The starting design is a 125-residue nanobody modelled against a PRD domain-containing protein from Lactobacillus gigeriorum, where it lies across a mostly helical surface. All structures and binding effects described here are computed estimates that have not been tested experimentally.

Target sequence: MVLLLSKNAKDLLEKIHDSSLYLKVISFVQGLIDKNQLEPTEIQEKVLVNHLIEMVGRAKNGTALEEVDPVIFSNVSNSSLELADKVVKYIEKNIGKLSESEKYVLSIHFENMIIN

Starting nanobody: QVQLQESGGGLVQAGGSLRLSCAASGRTSSLLAMGWFRKAPGKEREFVAAIFLYDSFEYYADSVKGRFAFSRDNAKNTVYLQMNSLKPEDTAVYYCVASQLNFGLIIRPSAYDYWGQGTQVTVSS

Folding the sequences together gives this model.
């Protein structure tokens, strides 16, 4: 099976010197999507791939995502937050630390796939 | 609780340029995406473009790709749409739109919680 997220990453990764860590994270997230039987639209895939590339970049460079008010995310499902937390933990184990905001912002991407 | 104010519309000759502005006010800290729709007489509202505020990702309808481009002023919660190489078929009322949660279905009007009043763009041949 062709990995849909990695296909959408081609142009964005073209300018990155070493894309191996980016592709590992993208493959991990594709695995989560498949395991949970999520069916993202083509647009949702492109938005998610762009977000993941920027997340990996922030982890590599030690930069932080802008702080978000967690109240905004109070209606995001626990399952979406758990999926986002798995991705954050994967990145932190393999690449570098991320701010708490990363879990919340990423969870929106999963939530939109669920409410399709 | 979010208000959107468009500006920058007007009359321009084919091949010319305009820059639209959309300023957001109110509870803007929760906005995740901003964008533009347009409505020409006798046509349904058409998705034009969107920017994802936390992702720096821009998505354009095929009819405008390569001609229209976003820029933004984060301090003012304002996005700009630079419209180049304008064609008579770009004539429409342009609406600024914003979403707090549902940016995954961005080509549908129902994805956007907030709508501006519209600004007229007229491209003469």
């Amino acid at each position: 099976m062709v990995l849909l997220l990695s296909k959408n990453a081609k142009d964005l990764l073209e300018k990155i010197h070493d894309s191996s860590l980016y592709l590992k994270v993208i493959s991990f997230v594709q695995g989560l999507i498949d395991k949970n039987q999520l069916e993202p639209t083509e647009i949702q895939e492109k938005v998610l791939v762009n977000h993941l590339i920027e997340m990996v970049g922030r982890a590599k460079n030690g930069t932080a995502l802008e702080e978000v008010d967690p109240v905004i995310f109070s209606n995001v499902s626990n399952s979406s937050l758990e999926l986002a937390d798995k991705v954050v933990k994967y990145i932190e184990k393999n690449i570098g630390k991320l701010s708490e905001s990363e879990k919340y912002v990423l969870s929106i991407h999963f939530e939109n796939m669920i409410i399709n | 609780q979010v208000q959107l104010q468009e500006s920058g519309g007007g009359l321009v000759q084919a091949g010319g340029s305009l820059r639209l502005s959309c300023a957001a006010s109110g509870r803007t800290s929760s906005l995740l995406a901003m964008g533009w729709f347009r409505k020409a007489p006798g046509k349904e509202r058409e998705f034009v473009a969107a920017i994802f505020l936390y992702d720096s990702f821009e998505y354009y309808a095929d009819s405008v790709k390569g001609r229209f481009a976003f820029s933004r002023d984060n301090a003012k919660n304002t996005v700009y749409l630079q419209m180049n190489s304008l064609k008579p078929e770009d004539t429409a009322v342009y609406y600024c739109v914003a979403s707090q949660l549902n940016f995954g279905l961005i080509i549908r009007p129902s994805a956007y919680d907030y709508w501006g009043q519209g600004t007229q763009v007229t491209v003469s041949s």

Numbering runs sequentially along each chain, not by an antibody scheme. The nanobody's CDR2 loop supplies many of the contacts: Phe52 rests on the target's Val47, Tyr54 on Val68 and Val105, Phe57 on Lys46, Val47 and Asn50, and Tyr59 on Ile43. Its Asp55 hydrogen-bonds to the target's His51 and makes a backbone hydrogen bond with Asn50. From CDR1, Ser30 meets the target's Ile72 and Leu32 meets Ile108, while in CDR3, Phe103 also lies on Ile108 and Ile106 on Ile43.

Every replacement is made in the nanobody, and each design is built on and compared with the best so far, called the reference.

## Design 1: position 101

With leucine 101 to glutamate, predicted affinity falls sharply. In the reference, this CDR3 leucine only grazes the target's Ile108 and Asn112, yet the glutamate design has no reliable pose. A plausible reason is that a carboxylate gives up favorable contact with water when it approaches nonpolar surface.

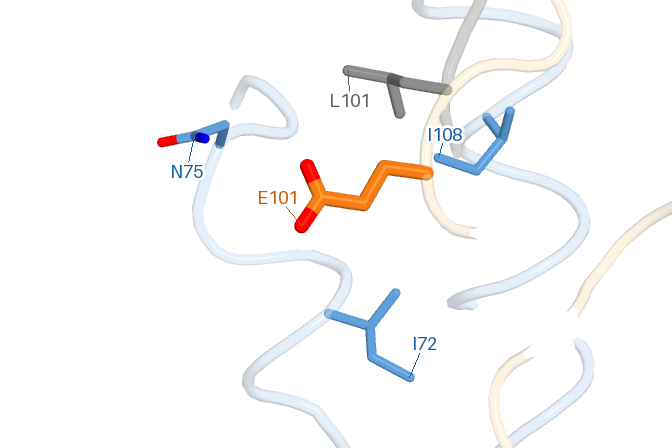
Leucine 101 to glutamate beside the target's Ile72, Asn75 and Ile108, with the old side chain gray, the new one orange and target residues blue. Only one of the repeated predictions is pictured each time, with dashes for its possible hydrogen bonds; only those that persist from model to model count as bonds in the text.

## Design 2: positions 30, 32, 52 and 59

By the model's reckoning, combining serine 30 to threonine, leucine 32 to tyrosine, phenylalanine 52 to alanine and tyrosine 59 to phenylalanine makes a weaker binder. The original residues touch the target's Ile72, Ile108, Val47 and Ile43, respectively, and no dependable pose emerges for their successors. Removing the ring over Val47 could be costly, but that replacement is not tested alone.

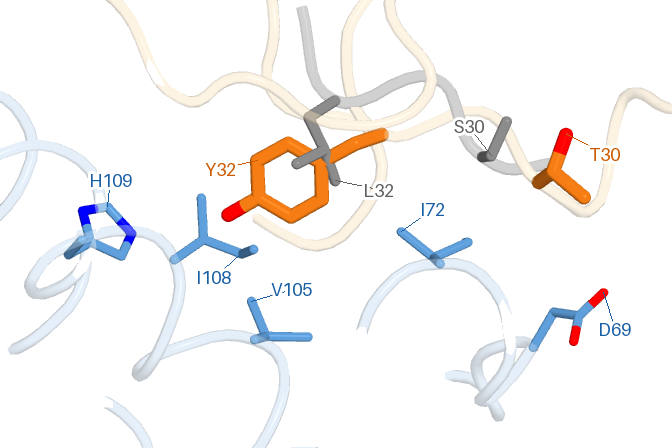
Leucine 32 to tyrosine and serine 30 to threonine, near the target's Asp69, Ile72 and Ile108.

## Design 3: position 101

The design with leucine 101 to phenylalanine is predicted to bind about as tightly as the reference, which stays. The ring brushes the target's Asn112 but not Ile108, and the nanobody's Ser30 loses Ile72. Taken with the glutamate result, this suggests that the position accepts extra nonpolar bulk more readily than negative charge.

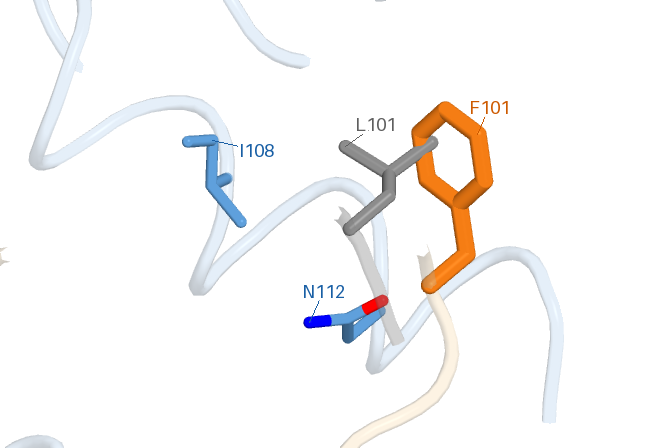
Leucine 101 to phenylalanine, with the target's Ile108 and Asn112.

## Design 4: position 103

Against the reference, phenylalanine 103 to leucine leaves computed affinity near baseline, and it is not kept. This CDR3 residue still lies on the target's Ile108 and now meets His109 too. A smaller hydrophobic side chain apparently serves as well as the ring.

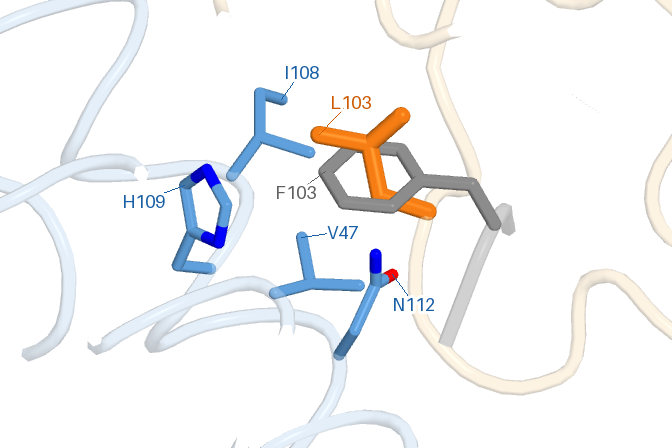
Phenylalanine 103 to leucine, near the target's Ile108, His109 and Asn112.

## Design 5: position 55

For aspartate 55 to threonine, predicted affinity is far down. The aspartate sits against the target's His51 and hydrogen-bonds with it and Asn50, whereas the threonine design cannot be placed with confidence. Threonine is neutral and branches close to the backbone, so it is probably a poor stand-in for a carboxylate facing histidine.

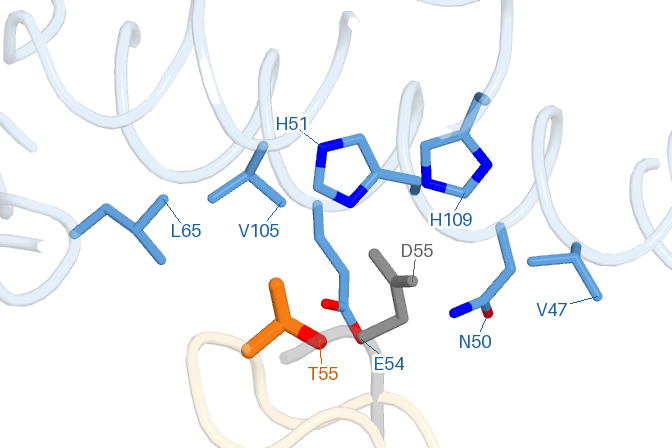
Aspartate 55 to threonine, among the target's Asn50, His51 and His109.

## Design 6: positions 32, 55, 103 and 104

The model rates leucine 32 to tyrosine, aspartate 55 to glutamate, phenylalanine 103 to tryptophan and glycine 104 to aspartate, taken together, about level with the reference, which stays. Tyr32 keeps the target's Ile108, and Glu55 keeps His51 while trading the Asn50 hydrogen bond for one to His109. Trp103 spreads from the target's Ile108 onto His109 and Asn112, and Asp104 presses on Asn112, which glycine only skims.

Elsewhere, the nanobody's Ser29 gains a hydrogen bond to the target's Asp69, and Tyr54 takes over from Ser30 on Ile72. Added contacts need not improve a prediction, since gains and costs may cancel.

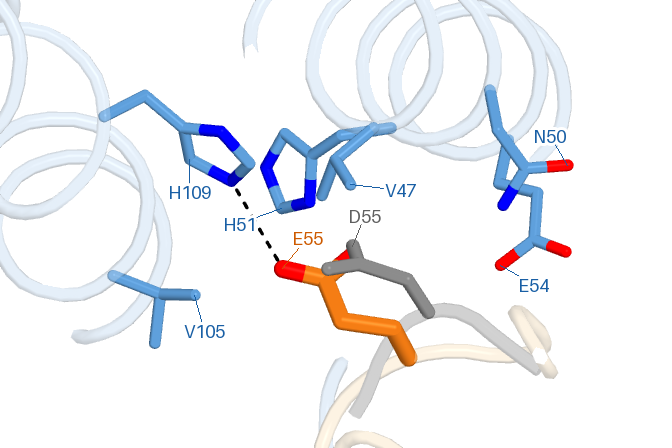
Aspartate 55 to glutamate, near the target's Asn50, His51 and His109.

## Design 7: positions 32, 55, 56 and 102

A design carrying leucine 32 to phenylalanine, aspartate 55 to isoleucine, serine 56 to tyrosine and asparagine 102 to histidine is expected to bind less tightly than the reference. Its pose is uncertain. The original Ser56 and Asn102 hardly engage the target, while Leu32 rests on its Ile108. Isoleucine's side chain cannot hydrogen-bond to the target's His51, a likely cost, though the other replacements may contribute.

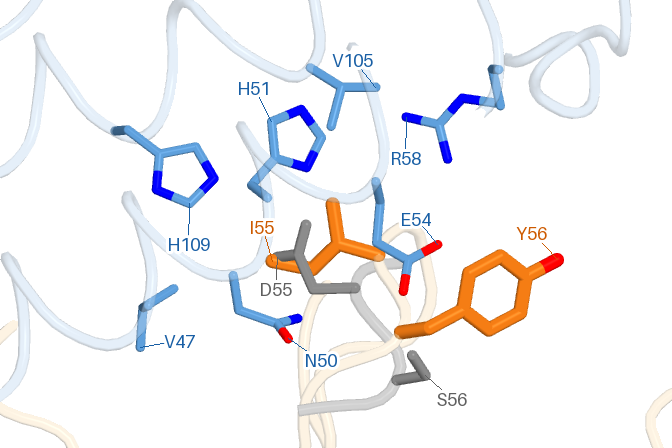
Aspartate 55 to isoleucine and serine 56 to tyrosine, near the target's Asn50, His51 and Glu54.

## Design 8: positions 29, 30, 52 and 55

Together, serine 29 to phenylalanine, serine 30 to threonine, phenylalanine 52 to aspartate and aspartate 55 to glutamate greatly lower predicted affinity. No trustworthy pose results. Both serines originally lie by the target's Ile72, and Phe52 covers its Val47. Since Glu55 is tolerated in design 6, a charge facing that valine is a more natural suspect, although nothing isolates it.

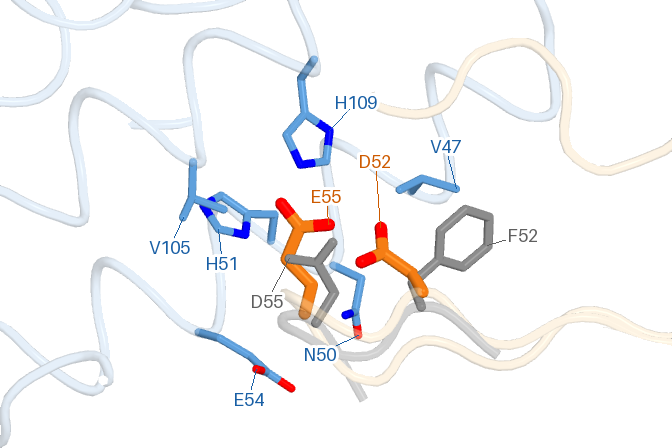
Aspartate 55 to glutamate and phenylalanine 52 to aspartate, laid onto the reference pose near the target's Val47, His51 and His109.

## Design 9: position 102

With asparagine 102 to threonine, predicted affinity is essentially flat, so the reference stands. Asparagine sits loosely by the target's Asn112 and Ile115. Threonine makes a backbone hydrogen bond with Asn112, and the neighboring nanobody Phe103 gains the target's Glu111 and Ile115. The contacts do not explain the lack of improvement.

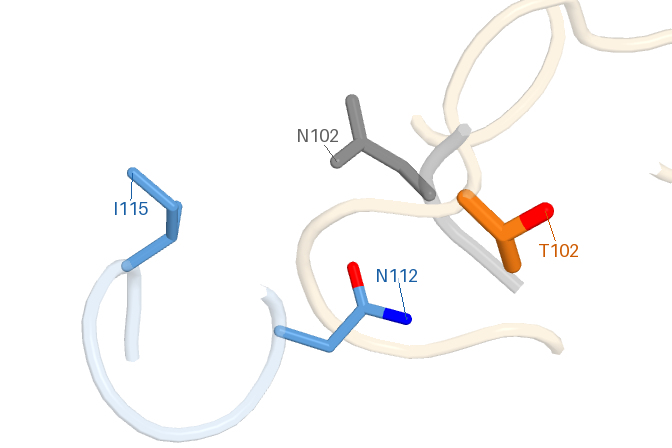
Asparagine 102 to threonine, with the target's Asn112 and Ile115.

## Design 10: position 55

By the model's estimate, aspartate 55 to glutamate alone makes a stronger binder, which becomes the reference. The backbone hydrogen bond with the target's Asn50 goes, but the carboxylate now bridges His51 and His109. An extra methylene plausibly makes both histidines easier to reach, outweighing the nearby like charge of the target's Glu54. In CDR1, Ser29 gains a hydrogen bond to the target's Asp69, and Leu32 replaces Ser30 against Ile72.

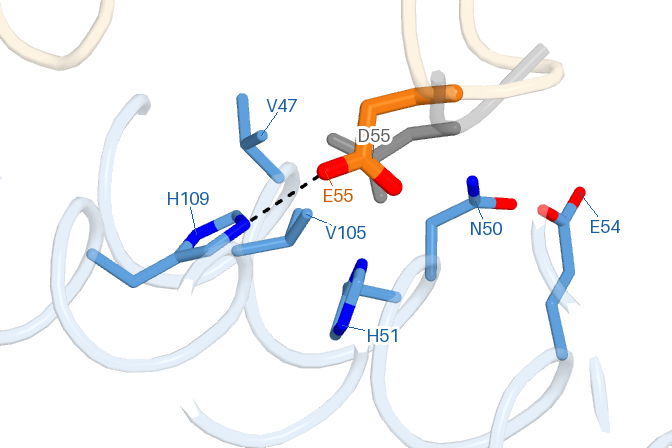
Aspartate 55 to glutamate, with the target's His51, Glu54 and His109.

## Design 11: position 106

The complex with isoleucine 106 to valine is predicted to hold about as tightly as the reference, and the replacement is not kept. Either CDR3 side chain rests on the target's Ile43, so the missing carbon seems dispensable. Nearby, the nanobody's Phe103 loses a backbone hydrogen bond that it makes with the target's Asn112 in the reference.

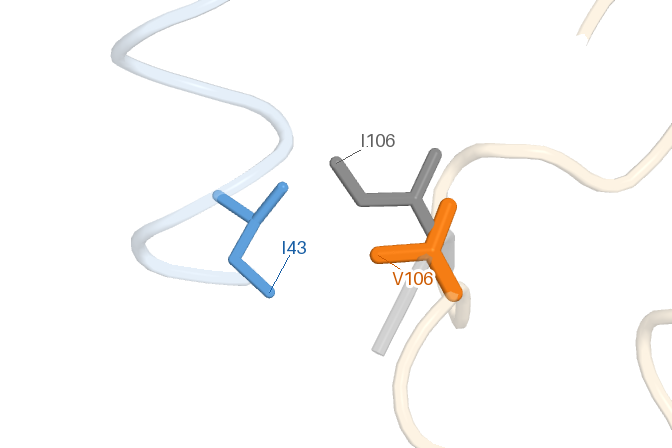
Isoleucine 106 to valine, beside the target's Ile43.

## Design 12: positions 32, 54, 102 and 103

Relative to the reference, leucine 32 to asparagine, tyrosine 54 to phenylalanine, asparagine 102 to isoleucine and phenylalanine 103 to methionine raise computed affinity by a large margin. This design becomes the reference.

The pose shifts. Position 32 gives up its packing on the target's Ile72 and Ile108, and the ring at 54, now without a hydroxyl, moves from Val68 and Ile72 to Val105 and Ile108. Ile102 settles against the target's Asn75, Glu111 and Ile115, where asparagine had little contact. Met103 retains the backbone hydrogen bond with the target's Asn112 but leaves Ile108 and His109.

The nanobody's Leu101 also gains the target's Ile72, while Ser29 loses Asp69 and Glu55 is no longer close to the target's Glu54. Better matching of nonpolar surfaces and less charge repulsion may both help, but no single replacement can claim the gain.

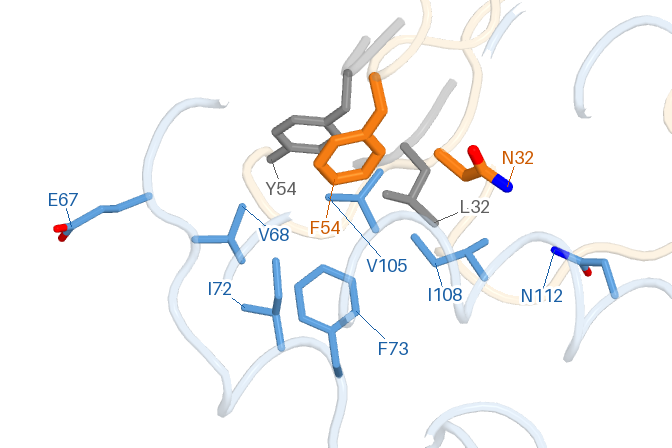
Tyrosine 54 to phenylalanine and leucine 32 to asparagine, near the target's Val68, Ile72, Val105 and Ile108.

## Design 13: positions 32, 55, 102 and 110

For asparagine 32 to leucine, glutamate 55 to aspartate, isoleucine 102 to asparagine and serine 110 to asparagine together, predicted affinity drops steeply. The pose moves again. Leu32 regains the target's Ile108, but Phe54 loses it, Leu101 loses Phe73, and Asn102 abandons the patch that isoleucine covers. Position 110 has no steady contact either way.

Asp55 still hydrogen-bonds to both target histidines, though it no longer packs against Val47 or His109. Those bonds alone are evidently insufficient, and lost packing is the likelier explanation.

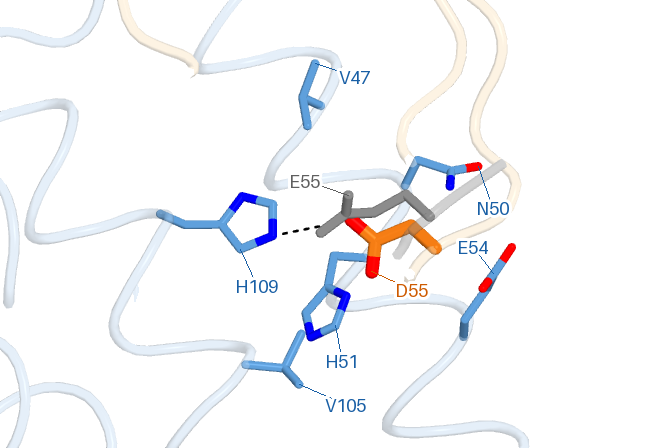
Glutamate 55 to aspartate, with the target's Val47, His51 and His109.

## Design 14: position 106

On the current reference, the model judges isoleucine 106 to valine a stronger binder, and it is carried forward. Isoleucine now only grazes the target's Ile43, whereas valine sits against it. The same replacement is neutral in design 11, so the shifted pose may suit the shorter side chain. A replacement's value can depend on its surroundings.

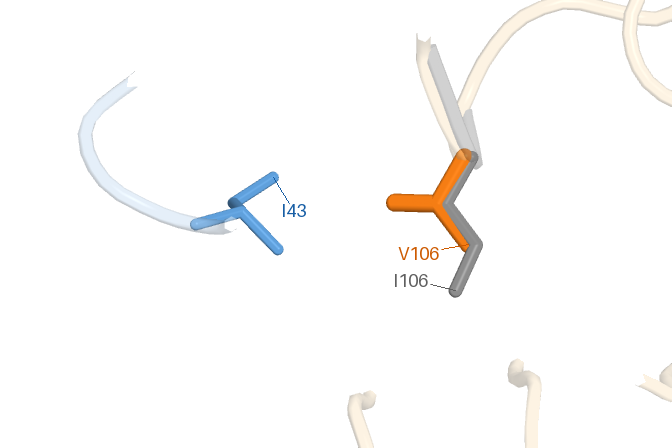
Isoleucine 106 to valine, next to the target's Ile43.

## Design 15: positions 55, 57, 102 and 103

With glutamate 55 to leucine, phenylalanine 57 to threonine, isoleucine 102 to tyrosine and methionine 103 to valine, the complex is predicted to be much weaker than the reference. The model finds no convincing pose. The design removes the carboxylate between the target's histidines and the ring over its Lys46, Val47 and Asn50, while altering the CDR3 residues at its Ile115 and Asn112. Any of these could matter.

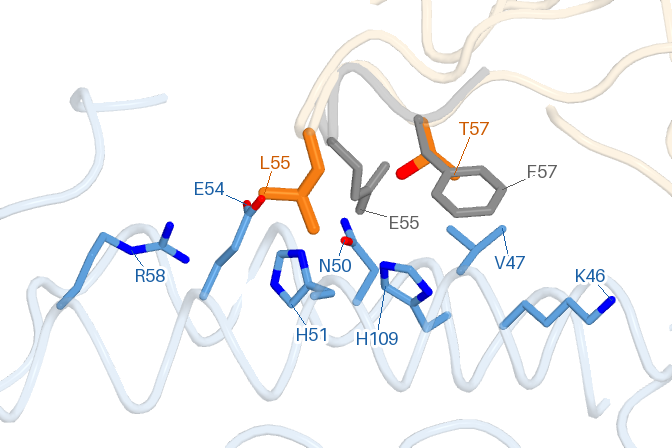
Glutamate 55 to leucine and phenylalanine 57 to threonine, laid onto the reference pose near the target's Val47, Asn50, His51 and His109.

## Design 16: position 105

Compared with the reference, leucine 105 to arginine lowers expected affinity. Both CDR3 side chains rest on the target's Thr41, so the contacts do not explain the loss. Arginine may pay for its flexibility and charge without finding a compensating partner.

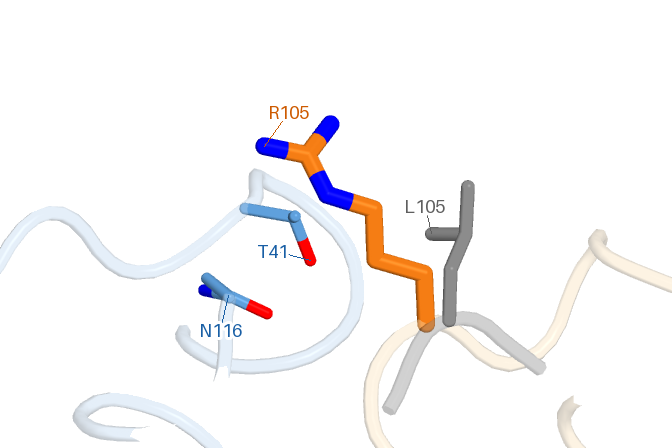
Leucine 105 to arginine, near the target's Thr41 and Asn116.

## Design 17: position 103

With methionine 103 to tyrosine, predicted affinity is far lower. Tyrosine keeps the backbone hydrogen bond with the target's Asn112 and adds packing there, but the nanobody's Ile102 loses the target's Asn75. Rings are tolerated at 103 in earlier designs, so this one may simply fit the shifted pose poorly and disturb its neighbor.

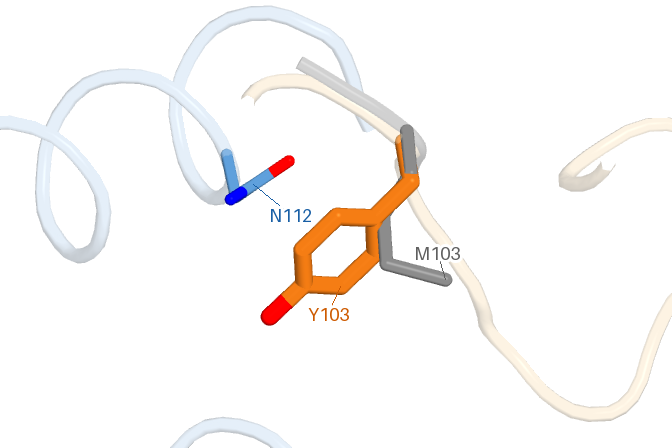
Methionine 103 to tyrosine, beside the target's Asn112.

## What the predictions favor

The best overall is design 14, which has a confidently modelled interface and is predicted to bind far better than the start. It carries Asn32, Phe54, Glu55, Ile102, Met103 and Val106.

Final nanobody: QVQLQESGGGLVQAGGSLRLSCAASGRTSSLNAMGWFRKAPGKEREFVAAIFLFESFEYYADSVKGRFAFSRDNAKNTVYLQMNSLKPEDTAVYYCVASQLIMGLVIRPSAYDYWGQGTQVTVSS

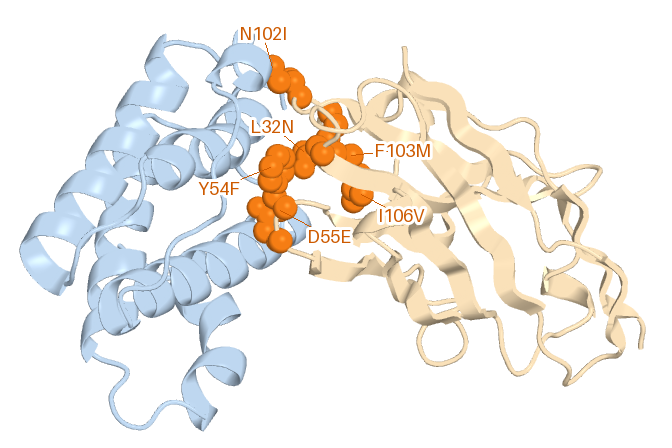
The final complex, with the target pale blue, the nanobody pale orange and side chains that differ from the start as orange spheres.

The predictions favor a carboxylate set among hydrophobic contacts. In CDR2, glutamate at 55 bridges the target's His51 and His109. Around it, rings at 52 and 57 cover the target's Val47, Tyr59 meets Ile43, and Phe54 lies on Val105 and Ile108, though none of these rings is tested alone.

In CDR3, the favored side chains are nonpolar and moderate in size: Leu101 on the target's Ile72, Phe73 and Ile108, Ile102 on Asn75, Glu111 and Ile115, Leu105 on Thr41, and Val106 on Ile43. The nanobody's Leu101, Met103 and Gly104 also make backbone hydrogen bonds with the target's Asn112.

The clearest things to avoid are glutamate at 101, threonine at 55 and, in the final pose, tyrosine at 103 or arginine at 105. Designs that remove the carboxylate at 55 or the rings at 52 or 57 also fare poorly in the predictions, although mostly with other replacements alongside.